Mutating a nanobody against a DUF5659 domain

The target is a DUF5659 domain-containing protein from an Actinomycetota bacterium.

Target sequence: MSNYDKLYKTKDFYLACFLRTKGLSLKKVFKVEDVYYFCFLNNGCVDKLISDFYSGDENVSPTDFINSIRVLKSLIHSSSD

Starting nanobody, numbered sequentially rather than by an antibody scheme: QVQLQESGGGLVQAGGSLRLSCAASGTLDDDVIYGWYRQAPGKERELVAGIVLEHFRLYADSVKGRFTISRDNAKNTVYLQMNSLKPEDTAVYYCAVIPFSPSNPGDLFTYWGQGTQVTVSS

Co-folded model of the target and the binder:
């Protein structure tokens, strides 16, 4: 089994917030040339969730989404120091 | 500096409709989130609708299917279409802008309008 098949990586901050809000497990955050990447465990549903996000077809709680923004910004902030 | 001005509130009978507008002035990044909050007397302020970018919309369960948020980037204006209004929707409605930048480590900051009253009679 390939490790690559278990991870999904993105630099889209709002997509990462959406994925976290939908319950995907954030595996790690890393920075390459001033760009942050967010790695999630691929539970087999990632492609559908990505499509839902960009099409706007899936709703999430506004409060939960705002909390995901706070969490991911805080993680970026603490890792950059 | 961002300034927000709400309009379109008023008194309406249950089952009716209202359209709120929020005109934003000042400089905004493309990465902002527009939101509509409401606050009824004696209750905590509630985020009822949000729009992220031009396509991703968020709704509280209490208004989903009845309220629609939309954005006109050319006019720097956000709308809240409120249909099938109920007495429970009575509140002061606030437009809010949350400027986000993933590279900015600062706290979340929210700009608020002055609010517009919506009253739904039974």
């Amino acid at each position: 089994m390939s490790n690559y098949d278990k991870l999904y990586k993105t630099k889209d901050f709002y997509l990462a917030c959406f994925l976290r809000t939908k319950g995907l497990s954030l595996k790690k955050v890393f920075k390459v040339e001033d760009v942050y990447y967010f790695c999630f465990l691929n539970n087999g549903c990632v492609d559908k969730l990505i499509s839902d996000f960009y099409s706007g077809d899936e709703n999430v709680s506004p409060t939960d989404f705002i909390n995901s923004i706070r969490v991911l910004k805080s993680l970026i902030h603490s890792s950059s120091d | 500096q961002v300034q927000l001005q709400e309009s379109g509130g008023g008194l309406v009978q249950a089952g009716g409709s209202l359209r709120l507008s929020c005109a934003a002035s000042g400089t905004l990044d493309d990465d902002v989130i527009y939101g509509w909050y409401r606050q009824a007397p004696g209750k905590e302020r509630e985020l009822v609708a949000g729009i992220v970018l031009e396509h991703f919309r968020l709704y509280a369960d209490s208004v989903k299917g009845r309220f629609t948020i939309s954005r006109d980037n050319a006019k720097n204006t956000v709308y809240l279409q409120m249909n099938s209004l109920k007495p429970e929707d009575t509140a002061v409605y606030y437009c809010a802008v949350i400027p986000f930048s993933p590279s900015n480590p600062g706290d979340l900051f929210t700009y608020w309008g002055q609010g517009t009253q919506v009253t739904v009679s039974s």

All structures and binding effects described here are computed predictions, not measurements.

Round 1. Is the binder mutation pair F56I/F100Y predicted to be beneficial, detrimental or neutral?

Result: Detrimental. In the parent sequence, F56 in CDR2 nestles among target F18, F53, V60 and F65, while F100 in CDR3 lies against target Y14 and I69. The variant cannot be placed reliably on the target. Losing a ring at 56 or adding a hydroxyl at 100 could each disturb a hydrophobic contact.

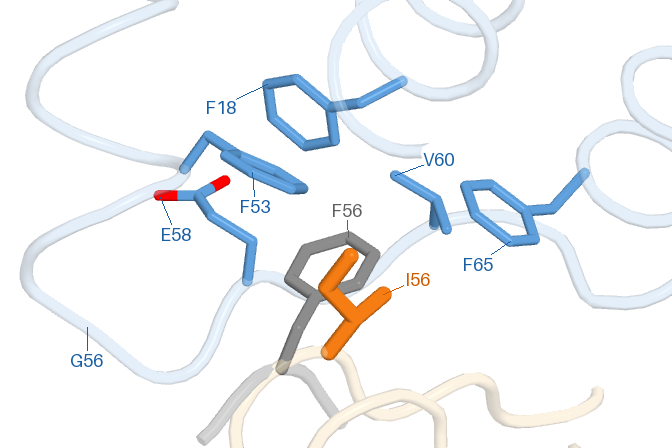
F56I near target F18, F53, V60 and F65, with the old side chain gray, the new one orange and target residues blue. Each close-up shows one of several predicted models, with close polar atoms joined by dashes; the text follows the consensus of the predictions, so the two can differ.

Round 2. Does H55F/P105S/L108P rate as better, worse or a tie in predicted binding?

Result: A tie. Binder F55 trades a hydrogen bond to the backbone of target F53 for nonpolar contact with that residue. S105 meets target H77 as proline did, and P108 exchanges target I69 for I66 while keeping R70. These may be roughly even trades, and the parent sequence stays.

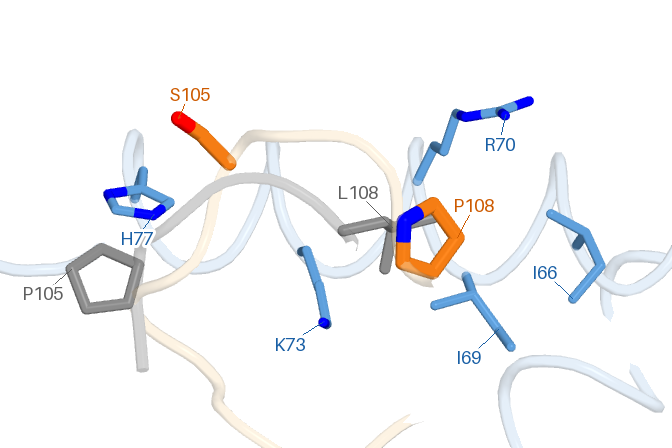
L108P and P105S beside target I66, I69, R70 and H77.

Round 3. Suppose L53G/L58F/P105S were introduced. What would happen to predicted binding?

Result: It would improve greatly. In CDR2, binder F58 keeps leucine's contacts with target P62 and F65 and also reaches V60. G53 gives up contact with target Y14, and S105 stays against H77. A broad ring covering more hydrophobic surface is a plausible explanation, though no mutation is tested alone. This variant becomes the parent sequence.

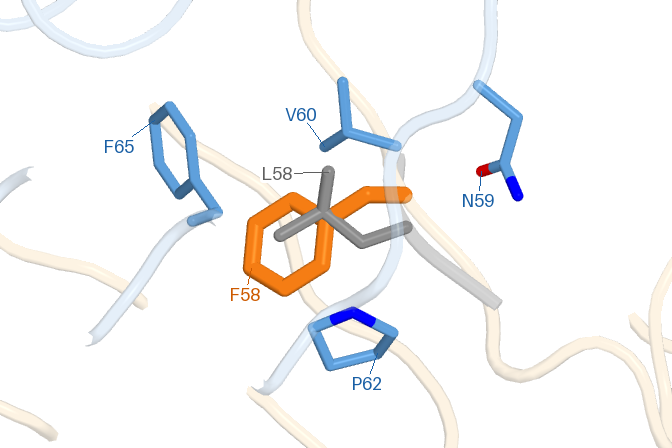
L58F beside target V60, P62 and F65.

Round 4. If the parent sequence acquires P102L/G106E, which way does predicted binding move?

Result: Probably nowhere. Binder P102 only grazes target I76 and H77, whereas L102 rests against F13 and Y36 and hydrogen-bonds to H77 through its backbone. E106 preserves glycine's backbone bond to target K73. The added contacts do not explain the flat outcome, and neither mutation is kept.

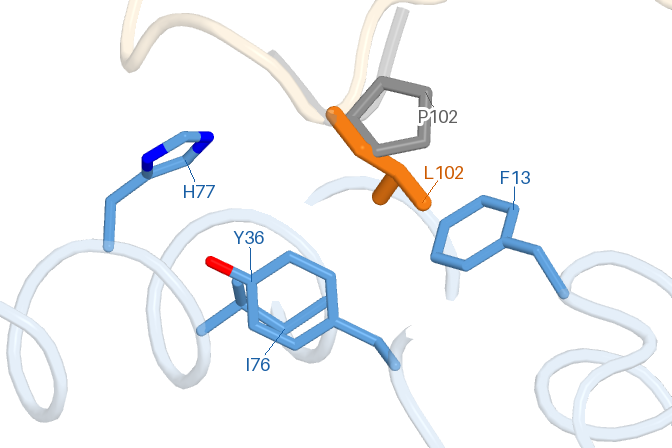
P102L among target F13, Y36, I76 and H77.

Round 5. Does F58S/S101N improve the modelled fit to the target?

Result: No, predicted binding worsens sharply. Binder S58 hydrogen-bonds to the backbone of target V60 and still touches P62, but loses F65. Binder I33 also leaves target Y14 and F65, while position 101 remains at the fringe of target K73. One hydrogen bond seems a poor substitute for a buried ring.

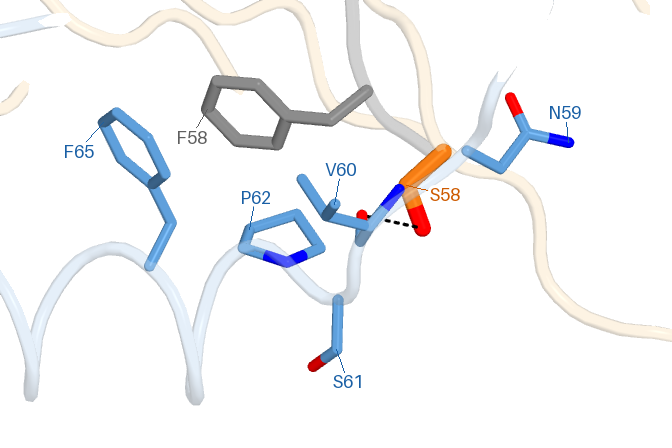
F58S beside target V60, P62 and F65.

Round 6. Does F58I/N104S reduce the binder's predicted affinity?

Result: Yes, by a lot. Binder I58 touches target P62 and F65 but misses V60. In CDR3, S104 keeps a backbone hydrogen bond to target H77 and loses the one to K73. Either loss could matter, but hydrophobicity alone may not suffice at 58.

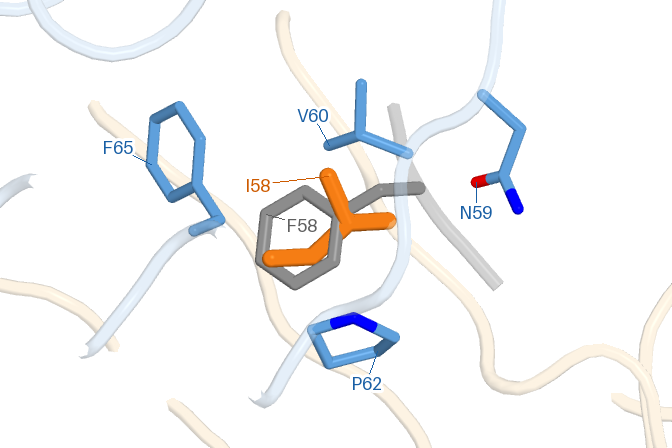
F58I near target V60, P62 and F65.

Round 7. Which label suits the prediction for D31L/F58I/N104S: beneficial, detrimental or neutral?

Result: Detrimental. Binder I58 again misses target V60, although S104 now holds both backbone bonds. In CDR1, L31 leans on target Y14, and neighboring V32 takes over the backbone bond that D31 made to it. The setback is smaller than in round 6, which differs only by D31L, so that leucine may compensate in part.

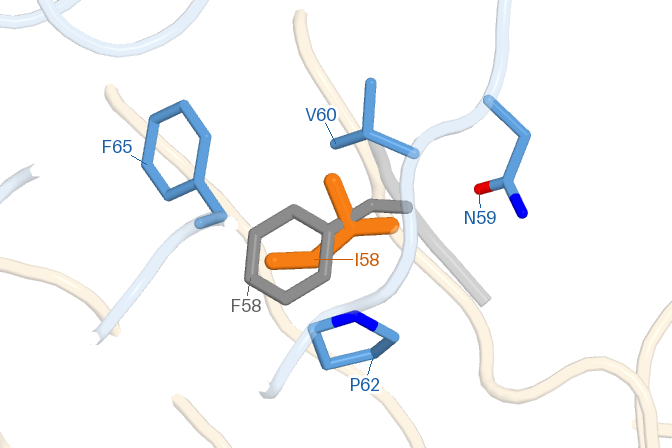
F58I with target N59, V60, P62 and F65.

Round 8. Is I33L/F56L/S105D expected to be better, worse or tied with the parent sequence?

Result: Much worse. Binder I33 spans target Y14, F65 and I69, but L33 touches only Y14. L56 retains the ring's partners, target F18, F53 and F65, while D105 only brushes K73 and H77. Binder G106 also loses its bond to target K73. The damage may be spread over several loops.

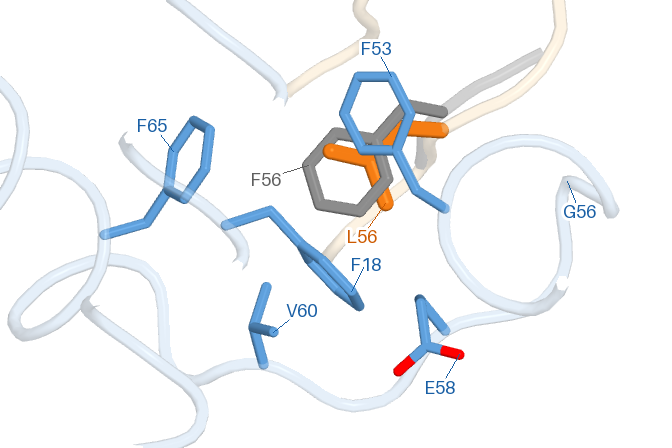
F56L among target F18, F53, V60 and F65.

Round 9. What would F100L/G106S/L108F be expected to do to binding?

Result: It would probably weaken. Binder L100 keeps target F13 and picks up Y14, but lets go of I69 and K73. S106 loses glycine's backbone bond to K73, and F108 abandons leucine's contacts with I69 and R70. CDR3 appears to lose much of its grip on this target helix, so a larger side chain need not mean more contact.

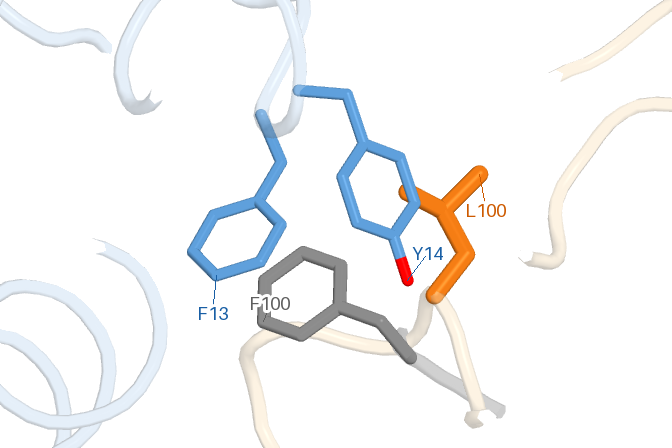
F100L near target F13 and Y14, with the old binder laid onto the new pose.

Round 10. With H55F/P102L added, in which direction would predicted binding go?

Result: It would most likely stay flat. Binder L102 reaches target F13 and I76 and bonds to H77 through its backbone. F55 finds no lasting partner, where histidine only skimmed the target. Meanwhile, binder D31 and I33 lose their hold on target Y14, perhaps offsetting the gain. The parent sequence is unchanged.

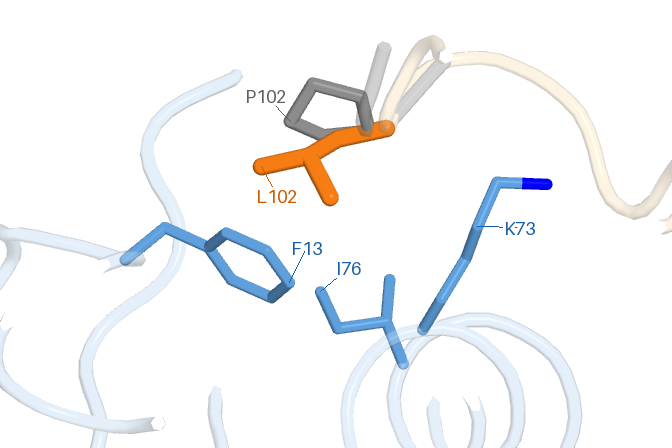
P102L beside target F13, K73 and I76.

Round 11. Does D31T/F56N/G106L make the modelled interface more complementary?

Result: No, predicted binding worsens greatly. No dependable bound structure emerges, so only the old contacts offer clues. Binder D31 and G106 make backbone bonds to target Y14 and K73, and F56 sits among target F18, F53 and F65. A small polar asparagine seems ill suited to that aromatic cluster, though the other mutations may contribute.

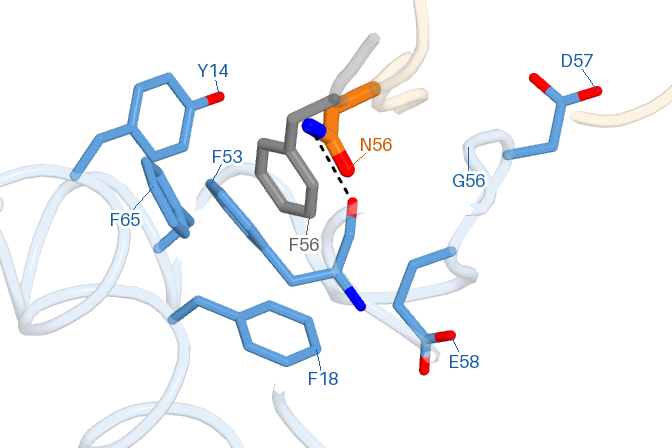
F56N near target F18, F53 and F65.

Round 12. Does F58Y/Y59G/G106R lower the computed affinity?

Result: Yes, substantially. Again the model settles on no trustworthy placement. Tyrosine adds a hydroxyl where binder F58 meets nonpolar target V60, P62 and F65. Glycine may loosen the backbone through which binder Y59 bonds to target N59, and R106 brings positive charge near target K73. These possibilities cannot be separated.

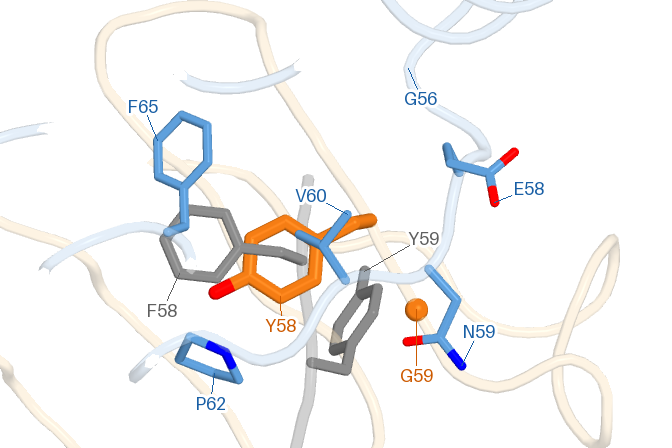
F58Y and Y59G beside target N59, V60, P62 and F65.

Round 13. Would you call F58L/N104E/S105D beneficial, detrimental or neutral for predicted binding?

Result: Strongly detrimental. Returning binder position 58 to leucine forfeits target V60. E104 keeps both backbone bonds to target K73 and H77, and D105 adds one to H77, although binder F100 slips off K73. This supports the inference that phenylalanine at 58 matters, but the two new negative charges could also carry a cost.

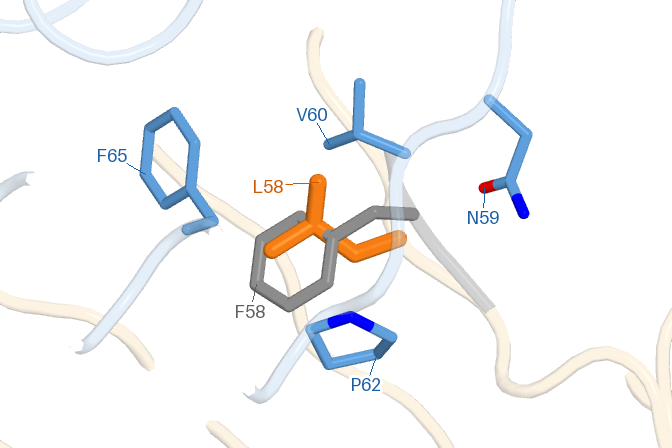
F58L beside target V60, P62 and F65.

Round 14. How should F58Y/Y59H/N104Q be tagged in the predictions: better, worse or tie?

Result: Worse, by a wide margin. The mutations affect binder F58 on its hydrophobic patch, Y59 beside target N59, and N104 beside target K73 and H77. The variant's position on the target is too uncertain to read contacts from. Both tyrosine variants at 58 behave this way, hinting that the hydroxyl is unwelcome, although both also alter position 59.

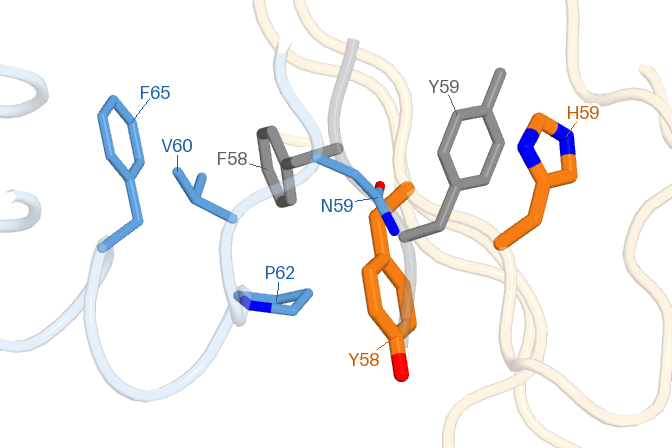
F58Y and Y59H near target N59, V60, P62 and F65.

Round 15. Suppose the binder carried D31L/H55F/Y59H. How would its modelled binding respond?

Result: It would probably weaken. Binder L31 rests on target Y14, F55 meets target F53 and Y54, and H59 keeps the backbone bond to target N59. Elsewhere, binder I33 loses target F65 and G106 loses K73. The contacts give no clear cause, though the tyrosine at 59 might support the binder's own structure.

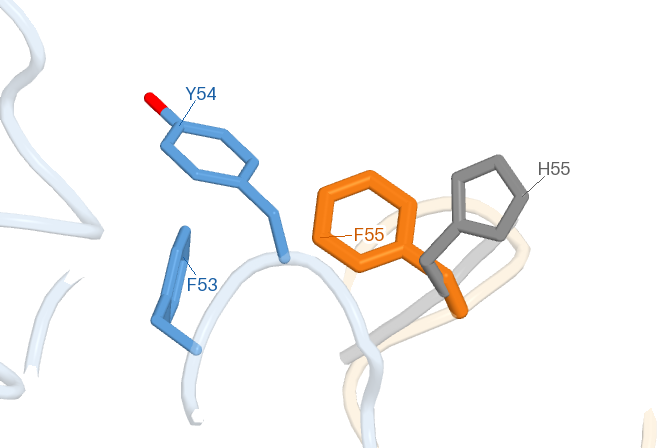
H55F beside target F53 and Y54.

Round 16. If the parent sequence takes on I33F/I98L/D107V, where does predicted binding head?

Result: Downward, most likely. Binder F33 exchanges target F65 for I66, L98 shifts from the edge of I66 to I69, and position 107 stays peripheral. Binder D31 loses its bond to target Y14, and both F100 and G106 part from target K73. The bulkier ring may nudge neighboring loops out of place.

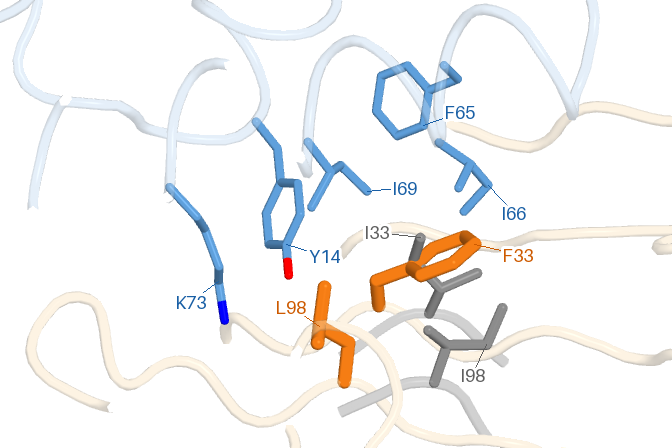
I33F and I98L near target Y14, F65, I66 and I69.

Round 17. Does D31L/P102L improve predicted complementarity with the target?

Result: Yes, predicted binding improves. Binder L31 covers target F13 and Y14, with V32 supplying the backbone bond to Y14. L102 fits against target F13, Y36 and I76 and bonds to H77 through its backbone. Binder I33 moves from target Y14 and F65 toward I66. The leucines approach F13 from different loops and may work together, since neither yielded a net gain with other partners. This variant becomes the parent sequence.

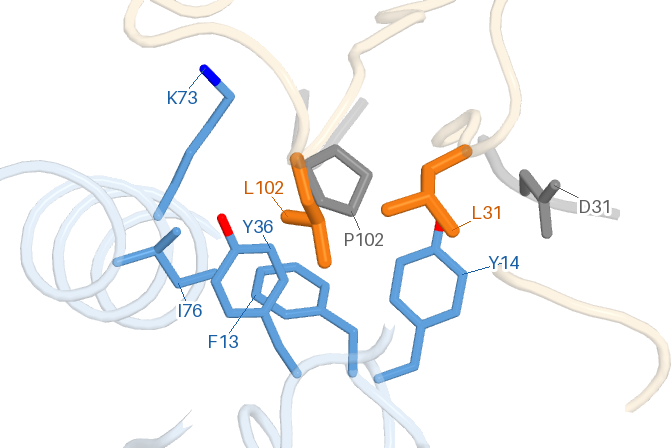
P102L and D31L around target F13, Y14, Y36 and I76.

Round 18. Is V52Y/F56L/F58D expected to reduce affinity for the target?

Result: Yes, it reduces predicted affinity. Binder D58 touches target N59 and V60 but loses P62 and F65. Y52 trades target Y14 for V60, and L56 keeps all of phenylalanine's partners. Replacing a ring with a charge beside hydrophobic surface is a likely cost, and the parent sequence stays.

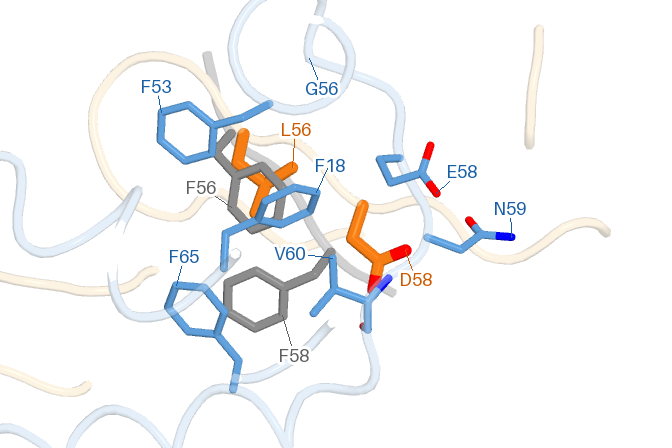
F56L and F58D among target F18, F53, N59, V60 and F65.

The best design overall comes from round 17 and carries D31L/L53G/L58F/P102L/P105S. It is predicted to bind far better than the starting nanobody, with a confidently modelled interface.

Final sequence: QVQLQESGGGLVQAGGSLRLSCAASGTLDDLVIYGWYRQAPGKERELVAGIVGEHFRFYADSVKGRFTISRDNAKNTVYLQMNSLKPEDTAVYYCAVIPFSLSNSGDLFTYWGQGTQVTVSS

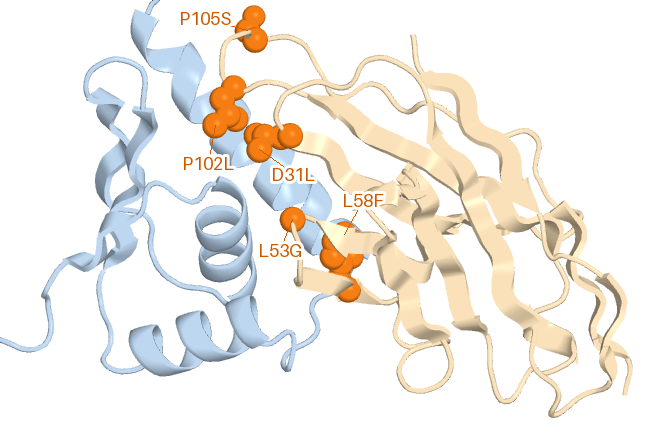
The final complex, with the target pale blue, the binder pale orange and side chains that differ from the start as orange spheres.

The predictions favor broad hydrophobic coverage of this largely helical surface. In CDR2, they favor phenylalanine at binder position 58, over target V60, P62 and F65, and at 56, among target F18, F53, V60 and F65. They also favor leucines together at binder 31 and 102 around target F13, with binder I33, F100 and L108 gathered around target I69. The polar contacts come mostly from the binder's backbone: V32 to target Y14, Y59 to target N59, and CDR3 to target K73 and H77.

Every variant that replaces binder F56, F58, I33, Y59 or F100 fares worse in the predictions, though always alongside other mutations. Binder position 55 appears more forgiving, and extra contacts alone do not guarantee a gain. The changes most worth avoiding are aliphatic, polar or charged replacements for the two CDR2 phenylalanines, tyrosine at 58, and combinations that pull CDR3 away from target K73.